# A nanobody against a DUF86 domain-containing protein

## The starting interface

The starting design was a nanobody (VHH) set against a largely helical surface of a DUF86 domain-containing protein from Candidatus Methanollivieraceae.

Target sequence: MNELTRALVEALQKDLGFLAKGVIAHSCEEIEKNDSNLKKEDLPILFDHVEKRIAFIKDEITARRIVGQLSDRFG

Starting nanobody: QVQLVESGGGLVQAGGSLTLSCVASGRTDSIKAMGWFRQAPGKEREFVAAIRWYTDSTNYADSVKGRFTISRDDAKNTVYLQMNSLKPEETAVYYCAAQDSYGKLSDISSYAYWGQGTQVTVSS

Predicted starting complex, target first:
């Protein structure tokens, strides 16, 4: 897991706990990336997928708040 | 899609204040951020300020920090730009814009929707 992916997982743990790693890993797979080759320029498209996953787990408004916070930090 | 309508422009003396408003309508549930850009005669459109809809995180052009404040009213789908201590060089058409993606707030290319603009004229 590269440094960017590790930081994203750590940032999500506050809101998602143990689900954070799976959400990031599966979202990477959906954009044809993995936890070793994810780059900063991938983040806008990755965050669309992360939002959809969190919305399924929780709800749409919560998902947008969480991903907005990620985008603020990593964008 | 999303429609944006600006209001509040006008003529103001240097050192004065003005508040711009922008109302979003249509498919507003897709909006991730809203902001303001401006274009003076003969110049390129430039970033002024933006706010992320769900976090209230803000970003300002260096030239306006401390003088301009962006805010929003979620219930009205409205963003506001309070402009204080206005300078003549801030005379421009001010455009409201919205992102439907997670792009940089200051990146003009990340804004998908645009209003028609409102004229602000700051007299000496």
């Amino acid at each position: 897991m590269n440094e960017l992916t590790r930081a994203l997982v750590e940032a999500l743990q506050k809101d998602l706990g143990f689900l954070a790693k799976g959400v990031i890993a599966h979202s990477c797979e959906e954009i044809e990336k993995n936890d070793s080759n994810l780059k900063k320029e991938d983040l806008p498209i990755l965050f669309d997928h992360v939002e959809k996953r969190i919305a399924f787990i929780k709800d749409e408004i919560t998902a947008r708040r969480i991903v907005g916070q990620l985008s603020d930090r990593f964008g | 899609q999303v429609q944006l309508v600006e209001s509040g422009g006008g003529l103001v003396q240097a050192g004065g204040s003005l508040t711009l408003s922008c109302v979003a309508s249509g498919r507003t549930d897709s909006i991730k951020a809203m902001g303001w850009f401006r274009q003076a005669p003969g110049k390129e459109r430039e970033f002024v300020a933006a706010i992320r809809w769900y976090t209230d995180s803000t970003n300002y052009a260096d030239s306006v920090k401390g003088r301009f404040t962006i805010s929003r009213d979620d219930a009205k789908n409205t963003v506001y730009l309070q402009m204080n201590s206005l300078k003549p060089e801030e005379t421009a058409v001010y455009y409201c814009a919205a992102q439907d993606s997670y792009g940089k707030l200051s990146d003009i290319s990340s804004y998908a929707y645009w209003g028609q603009g409102t004229q602000v004229t700051v007299s000496s």

Numbering runs sequentially along each chain, without an antibody scheme. All structures and binding changes were computed, with each variant judged on its predicted interface rather than by measurement.

In the binder's CDR1, the Asp29 backbone hydrogen-bonded to target Arg64, and Lys32 formed a salt bridge with target Glu51. From CDR2, Arg52, Tyr54 and Thr55 lay along the target helix carrying Arg64, Gly68 and Asp72. In CDR3, Tyr102 rested against target Phe47, Glu51, Val67 and Ser71, while Lys104 reached target Gly75.

Each variant was compared with the parent sequence, meaning the best design up to that point. All substitutions were in the binder.

## CDR1 and CDR2 beside target Arg64

With D29N and S30A in CDR1 and Y54D and T55R in CDR2, predicted binding was weaker. In the parent, Tyr54 had leaned on target Arg64 and hydrogen-bonded to it, and Thr55 had hydrogen-bonded to target Asp72. The variant could not be placed reliably. Losing the ring or bringing another arginine to an arginine-rich helix may have hurt, but neither was tested alone.

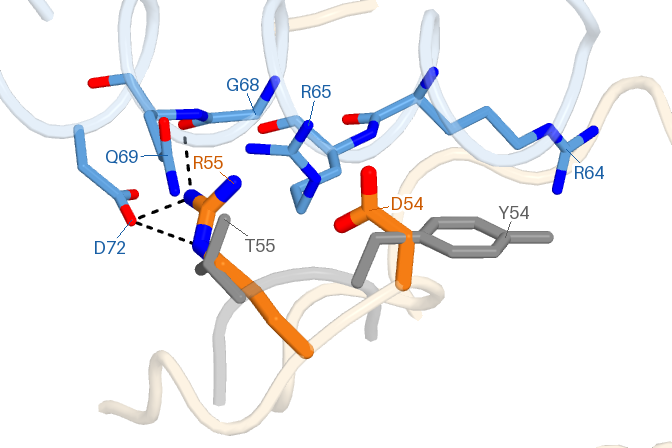
T55R and Y54D near target Arg64, Arg65 and Asp72, with old side chains in gray, new ones in orange and target residues in blue. Each close-up shows one of several predicted models, with close polar atoms joined by dashes; the description keeps to bonds found in a majority of the models.

Combining D29S, R52Y, D56S and Q99I across the three loops lowered predicted affinity. Binder Arg52 had lain over target Gly68 and formed a salt bridge with Asp72, which a neutral tyrosine cannot do. Binder Asp56 and Gln99 had no lasting contacts, making the bridge a plausible culprit, although the variant's position was too uncertain to tell.

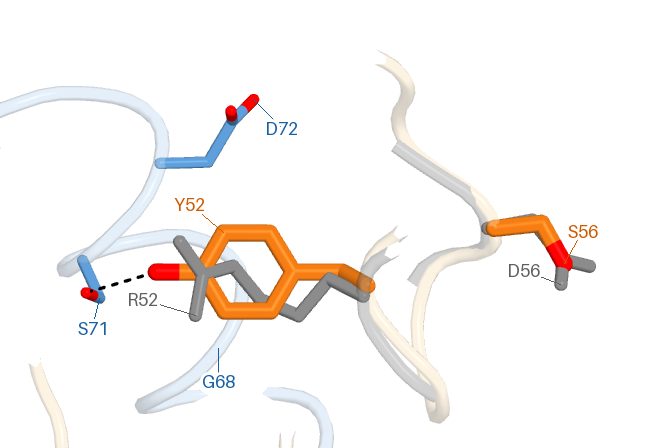
R52Y and D56S beside target Gly68, Ser71 and Asp72.

T55V alone left predicted binding about the same. Valine replaces threonine's hydroxyl with a methyl group, and this CDR2 residue traded target Gly68, Gln69 and the hydrogen bond to Asp72 for contact with Arg65. Target Arg64 lost its hydrogen bond to binder Tyr54 but gained one to the Ile31 backbone. These exchanges apparently balanced, and the parent was retained.

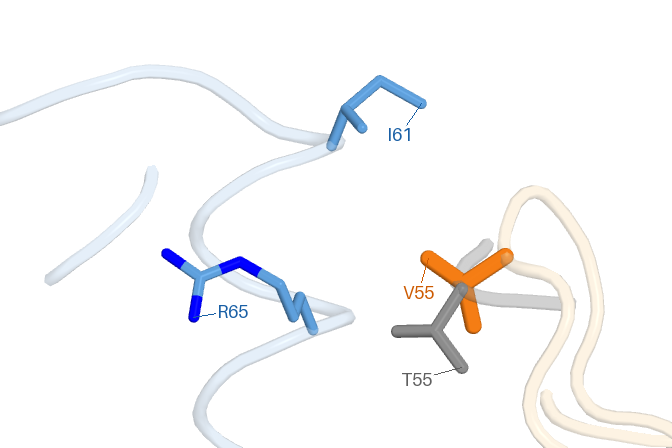
T55V near target Ile61 and Arg65, with the old binder laid onto the new pose.

The CDR1 pair D29Q and S30T also produced no appreciable change in predicted affinity. Binder Asp29 had bonded to target Arg64 through its backbone, and Ser30 had no regular partner, so perhaps neither side chain mattered much. The variant's placement was uncertain, and it was not adopted.

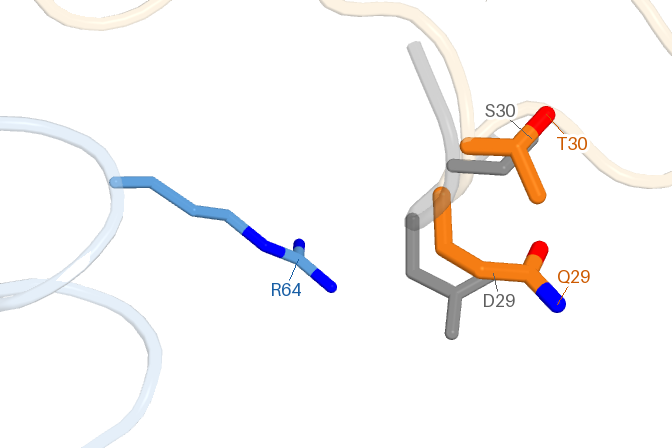
D29Q and S30T next to target Arg64.

When Y54W and S57N were made in CDR2, the modelled interface deteriorated. Tryptophan put a larger ring where binder Tyr54 had met target Arg64 and removed its hydroxyl, while Ser57 had only grazed target Asp72. Poor fit of the ring was possible, but no dependable arrangement emerged to show it.

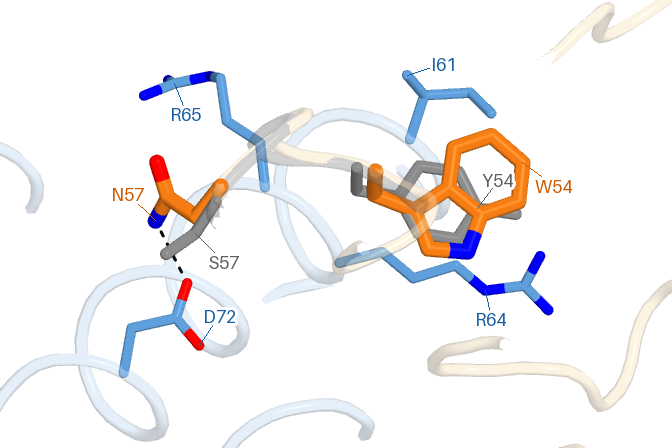
Y54W and S57N with target Ile61, Arg64, Arg65 and Asp72.

## The patches around target Phe47 and Asp72

Y54H in CDR2 together with Y102F in CDR3 gave a predicted loss. Binder Tyr102 had hydrogen-bonded to target Glu51, which phenylalanine's side chain cannot do, and histidine offered target Arg64 a smaller ring. Either might have contributed, as the new contacts could not be established.

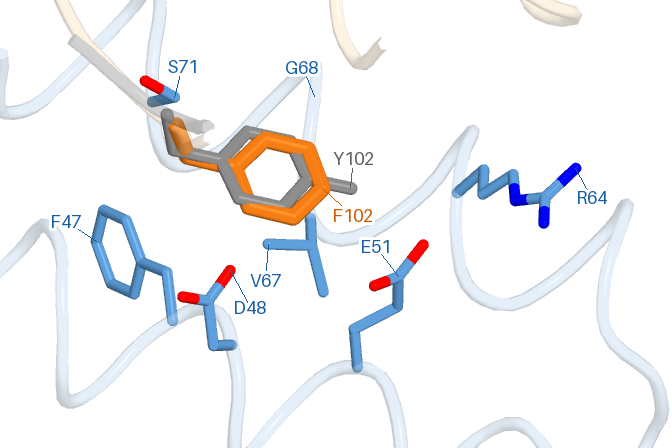
Y102F among target Phe47, Glu51, Val67 and Ser71.

Predicted binding was weaker with S30A in CDR1 and S57D in CDR2. Binder Ser30 had no consistent contact, but Ser57 lay just within reach of target Asp72, so an aspartate there could have been repelled. Without a trustworthy model of the complex, this remained an inference.

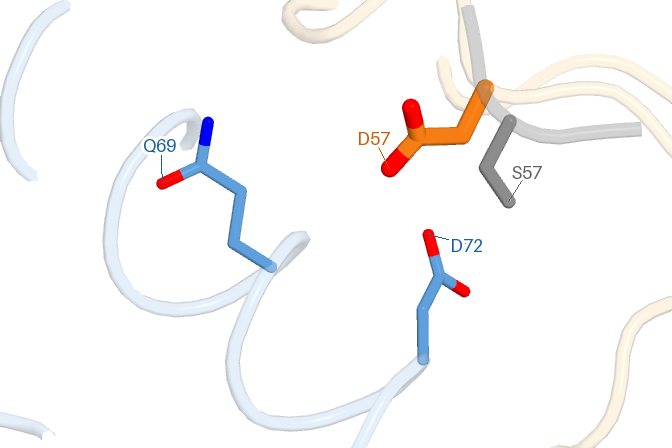
S57D near target Gln69 and Asp72.

Y102H by itself lowered predicted affinity. Histidine can still donate a hydrogen bond, but its small, polar ring would probably cover less of target Phe47 and Val67 than the CDR3 tyrosine had. The variant found no clear position on the target.

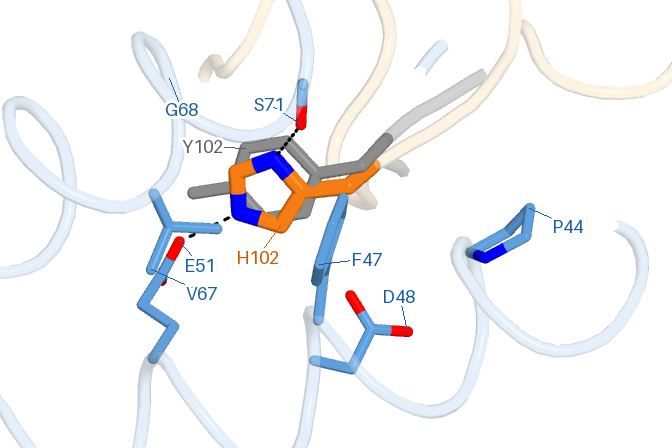
Y102H facing target Phe47, Glu51 and Val67.

At the same position, Y102R gave weaker predicted binding and again left the placement unresolved. Arginine could in principle pair with target Asp48 or Glu51, but it lacks an aromatic ring and would sit near target Arg64. Charge seemed a poor replacement for a broad, flat surface.

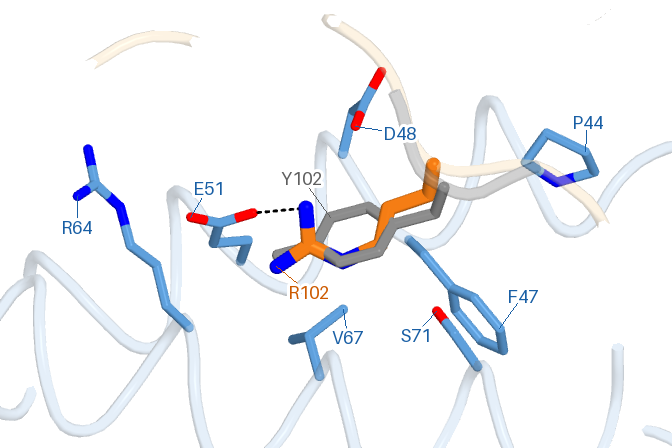
Y102R amid target Phe47, Asp48, Glu51 and Arg64.

With Y102W, predicted affinity was higher. The tryptophan kept contact with target Phe47 and Val67 and still hydrogen-bonded to Glu51. It let go of Ser71 but extended to Asp48, Arg64 and Gly68. The indole probably suited this patch because it joins a wide nonpolar face to an NH donor. This variant became the parent sequence.

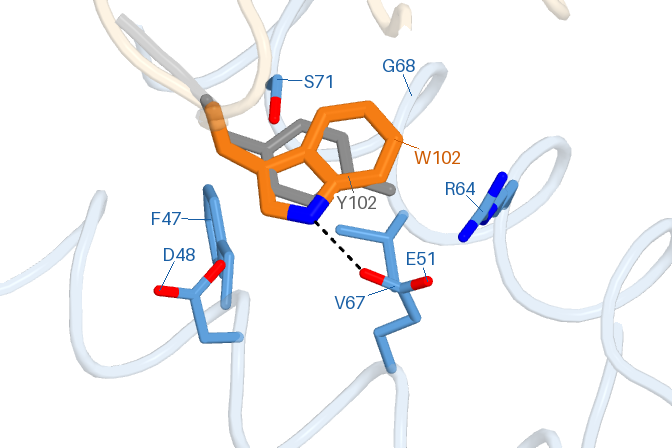
Y102W with target Phe47, Asp48, Glu51, Arg64, Val67 and Gly68.

## The rim and target Ile61

The combination of S30K in CDR1, T55V in CDR2, and S101R and S110A in CDR3 improved the modelled interface. Binder Arg101 reached target Pro44, where serine had made no stable contact, and Val55 again moved to target Arg65. Binder Lys30 and Ala110 stayed clear of the target.

Elsewhere, binder Trp102 added a hydrogen bond to target Asp48 and contact with Ser71, and Lys104 settled against target Asp72. Hydrogen bonds from binder Asp29 and Tyr54 to target Arg64, and from Ser57 to Asp72, disappeared. A better-seated CDR3 may have outweighed those losses, but no single substitution could be credited. All four were carried forward.

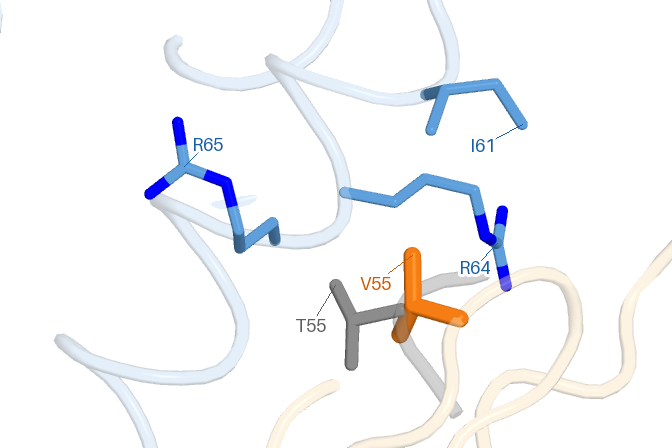
T55V beside target Ile61, Arg64 and Arg65, with the old binder superimposed on the new pose.

Y54D in CDR2 with G103S in CDR3 caused a large predicted loss. Binder Tyr54 had rested on target Arg64, whereas the short aspartate only brushed Arg64 and Ile61, forming no salt bridge. Binder Ser103 skimmed target Ser71 and Asp72 just as glycine had. Reduced packing was one possible cause, and lost glycine flexibility another.

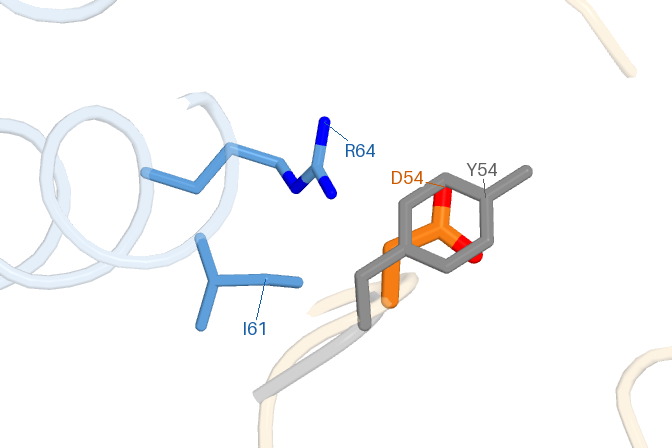
Y54D near target Ile61 and Arg64.

W53E in CDR2 with D107S in CDR3 strengthened predicted binding, and both entered the parent sequence. Binder position 53 made only glancing contact with target Arg64 before and after, and position 107 had no steady partner. Glutamate may have complemented the nearby positive charge, but the contacts did not explain the gain.

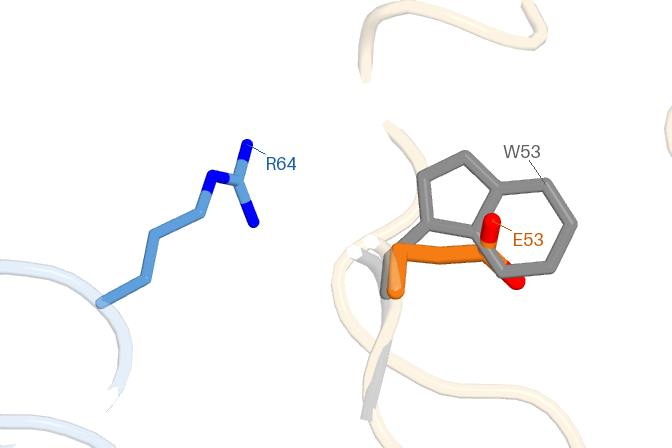
W53E next to target Arg64.

## The target helix from Glu60 to Asp72

Predicted affinity was far lower with R52G and Y54F in CDR2. Binder Arg52 had covered target Gly68, hydrogen-bonded to its backbone and paired with Asp72, and glycine kept none of this. The bridge from binder Lys32 to target Glu51 also vanished. Binder Phe54 spread over target Ile61, Arg64 and Arg65, and Glu53 gained a salt bridge with Arg64, but these apparently could not compensate.

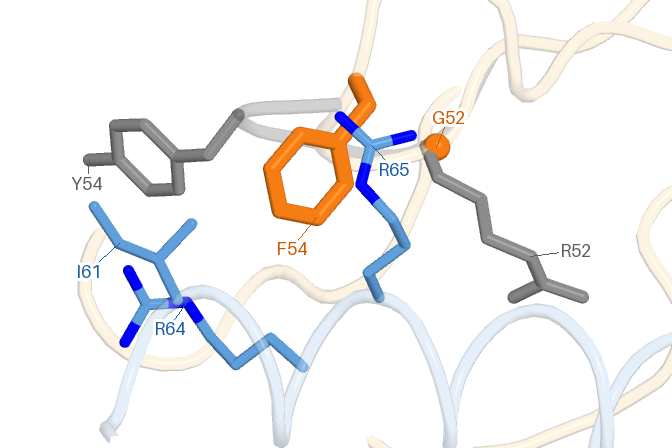
Y54F and R52G with target Ile61, Arg64 and Arg65, the old binder overlaid on the new pose.

Y54D and D56W in CDR2, joined by W102L and G103L in CDR3, made predicted binding much weaker. Leucine could supply neither binder Trp102's broad ring nor its hydrogen bonds to target Asp48 and Glu51. The ring against target Arg64 went too, and bulk was added at binder positions that had made little or no contact. No credible docking remained, and the effects could not be separated.

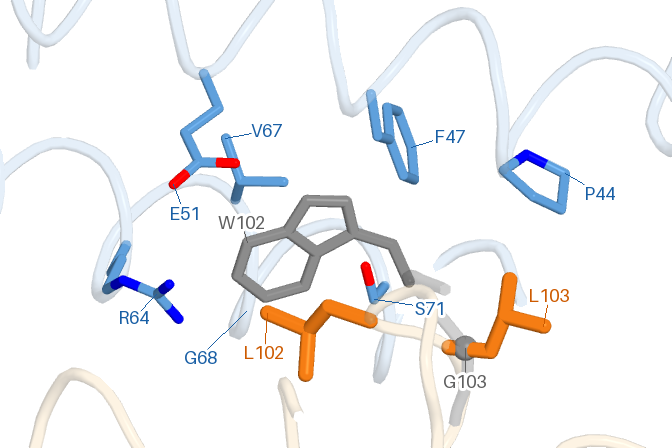
W102L and G103L near target Phe47, Glu51, Val67 and Ser71, with the variant laid onto the earlier design's pose.

The modelled interface deteriorated sharply with R52F and V55M in CDR2. Binder Phe52 still touched target Gly68 and Asp72, but without arginine's hydrogen bond or salt bridge. Met55 lost valine's faint contacts with target Ile61, Arg64 and Arg65. Although CDR3 picked up contacts with target Ser71 and Asp72, the result suggested that position 52 needed polar interactions as well as bulk.

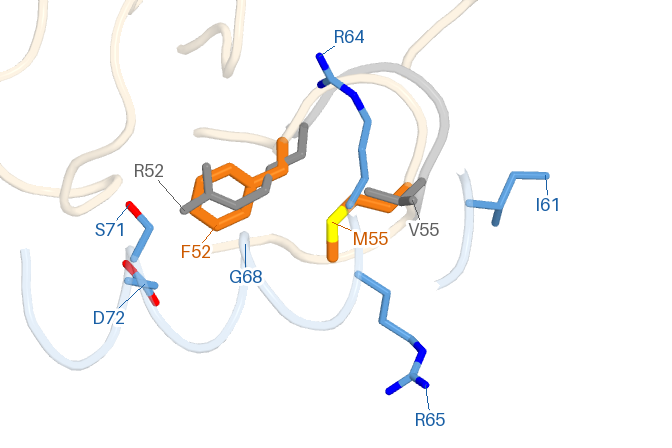
R52F and V55M along target Ile61, Arg65, Gly68 and Asp72.

G103S with K104S in CDR3 brought a large predicted loss. Binder Lys104 had lain against target Asp72 and Gly75, whereas Ser104 scarcely reached Ser71 and Gly75. Binder Ser103 drew away from Asp72, and the Leu105 backbone lost its hydrogen bond to that residue. Removing the long, positive side chain may have loosened the loop, though G103S had also appeared in an earlier large predicted loss and could share responsibility.

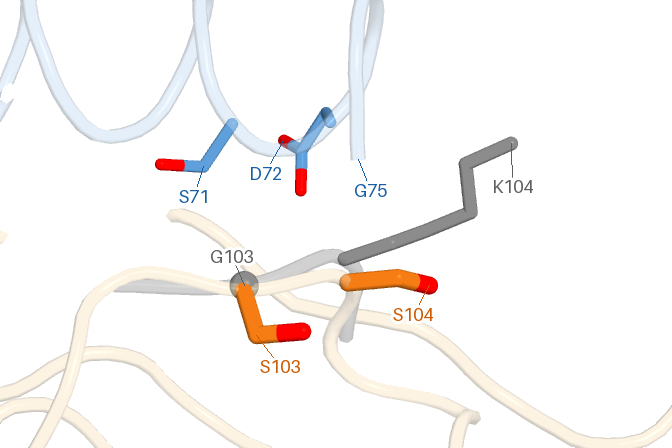
K104S and G103S beside target Ser71, Asp72 and Gly75.

Y54L with V55S in CDR2 raised predicted affinity. Where tyrosine had rested on target Arg64, binder Leu54 also reached Glu60 and Ile61. Ser55 sat closely against target Arg64 and Arg65, which valine had only grazed. The smaller pair may have let the loop nestle nearer the helix, with leucine matching the nonpolar Ile61. Both substitutions were kept.

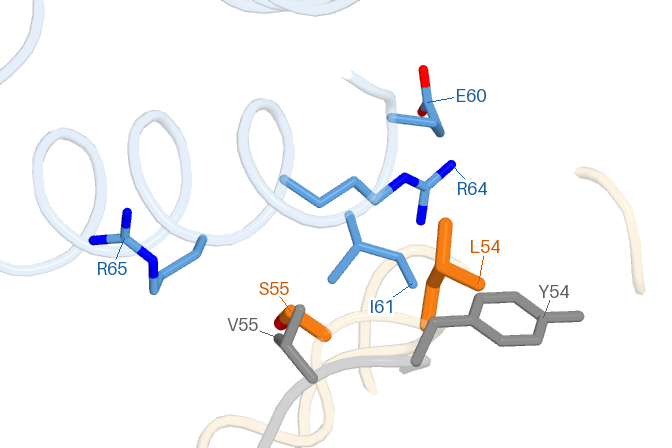
Y54L and V55S with target Glu60, Ile61, Arg64 and Arg65.

## The complex as a whole

That variant was the best overall, with a confidently modelled interface and far stronger predicted binding than the start. It carried S30K, W53E, Y54L, T55S, S101R, Y102W, D107S and S110A.

Final nanobody: QVQLVESGGGLVQAGGSLTLSCVASGRTDKIKAMGWFRQAPGKEREFVAAIRELSDSTNYADSVKGRFTISRDDAKNTVYLQMNSLKPEETAVYYCAAQDRWGKLSSISAYAYWGQGTQVTVSS

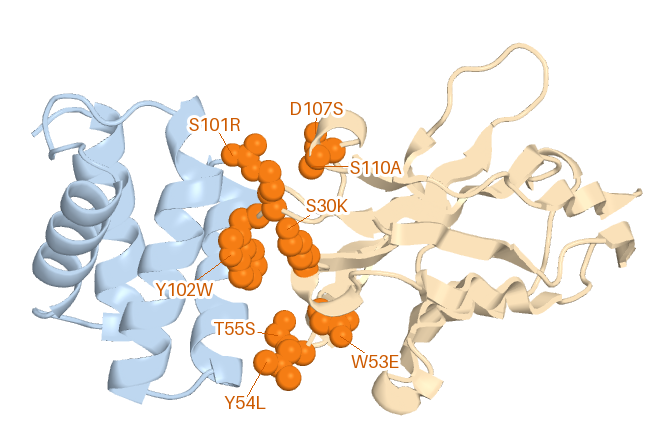
The final complex, with the target in pale blue, the binder in pale orange and side chains that differ from the start as orange spheres.

The predictions favored a large aromatic donor at binder position 102, covering target Phe47 and Val67 while hydrogen-bonding to Asp48 and Glu51. Tryptophan was the best tried, and the only substitution to give a predicted gain on its own.

Evidence elsewhere came mostly from combinations. It favored binder Arg52 across target Gly68 and Asp72, and Gly103 followed by a long, positive Lys104, with the Leu105 backbone bonding to Asp72. Against target Glu60 to Arg65, it favored a compact hydrophobic residue at binder position 54 beside a small one at 55. At the edge, binder Arg101 met target Pro44, and Lys32 paired with target Asp48 despite lying near the like-charged Arg64.

The predictions argued against histidine or arginine at binder position 102 and, less directly, against neutral residues at 52, aspartate at 54 or 57, and replacing Gly103 or shortening Lys104.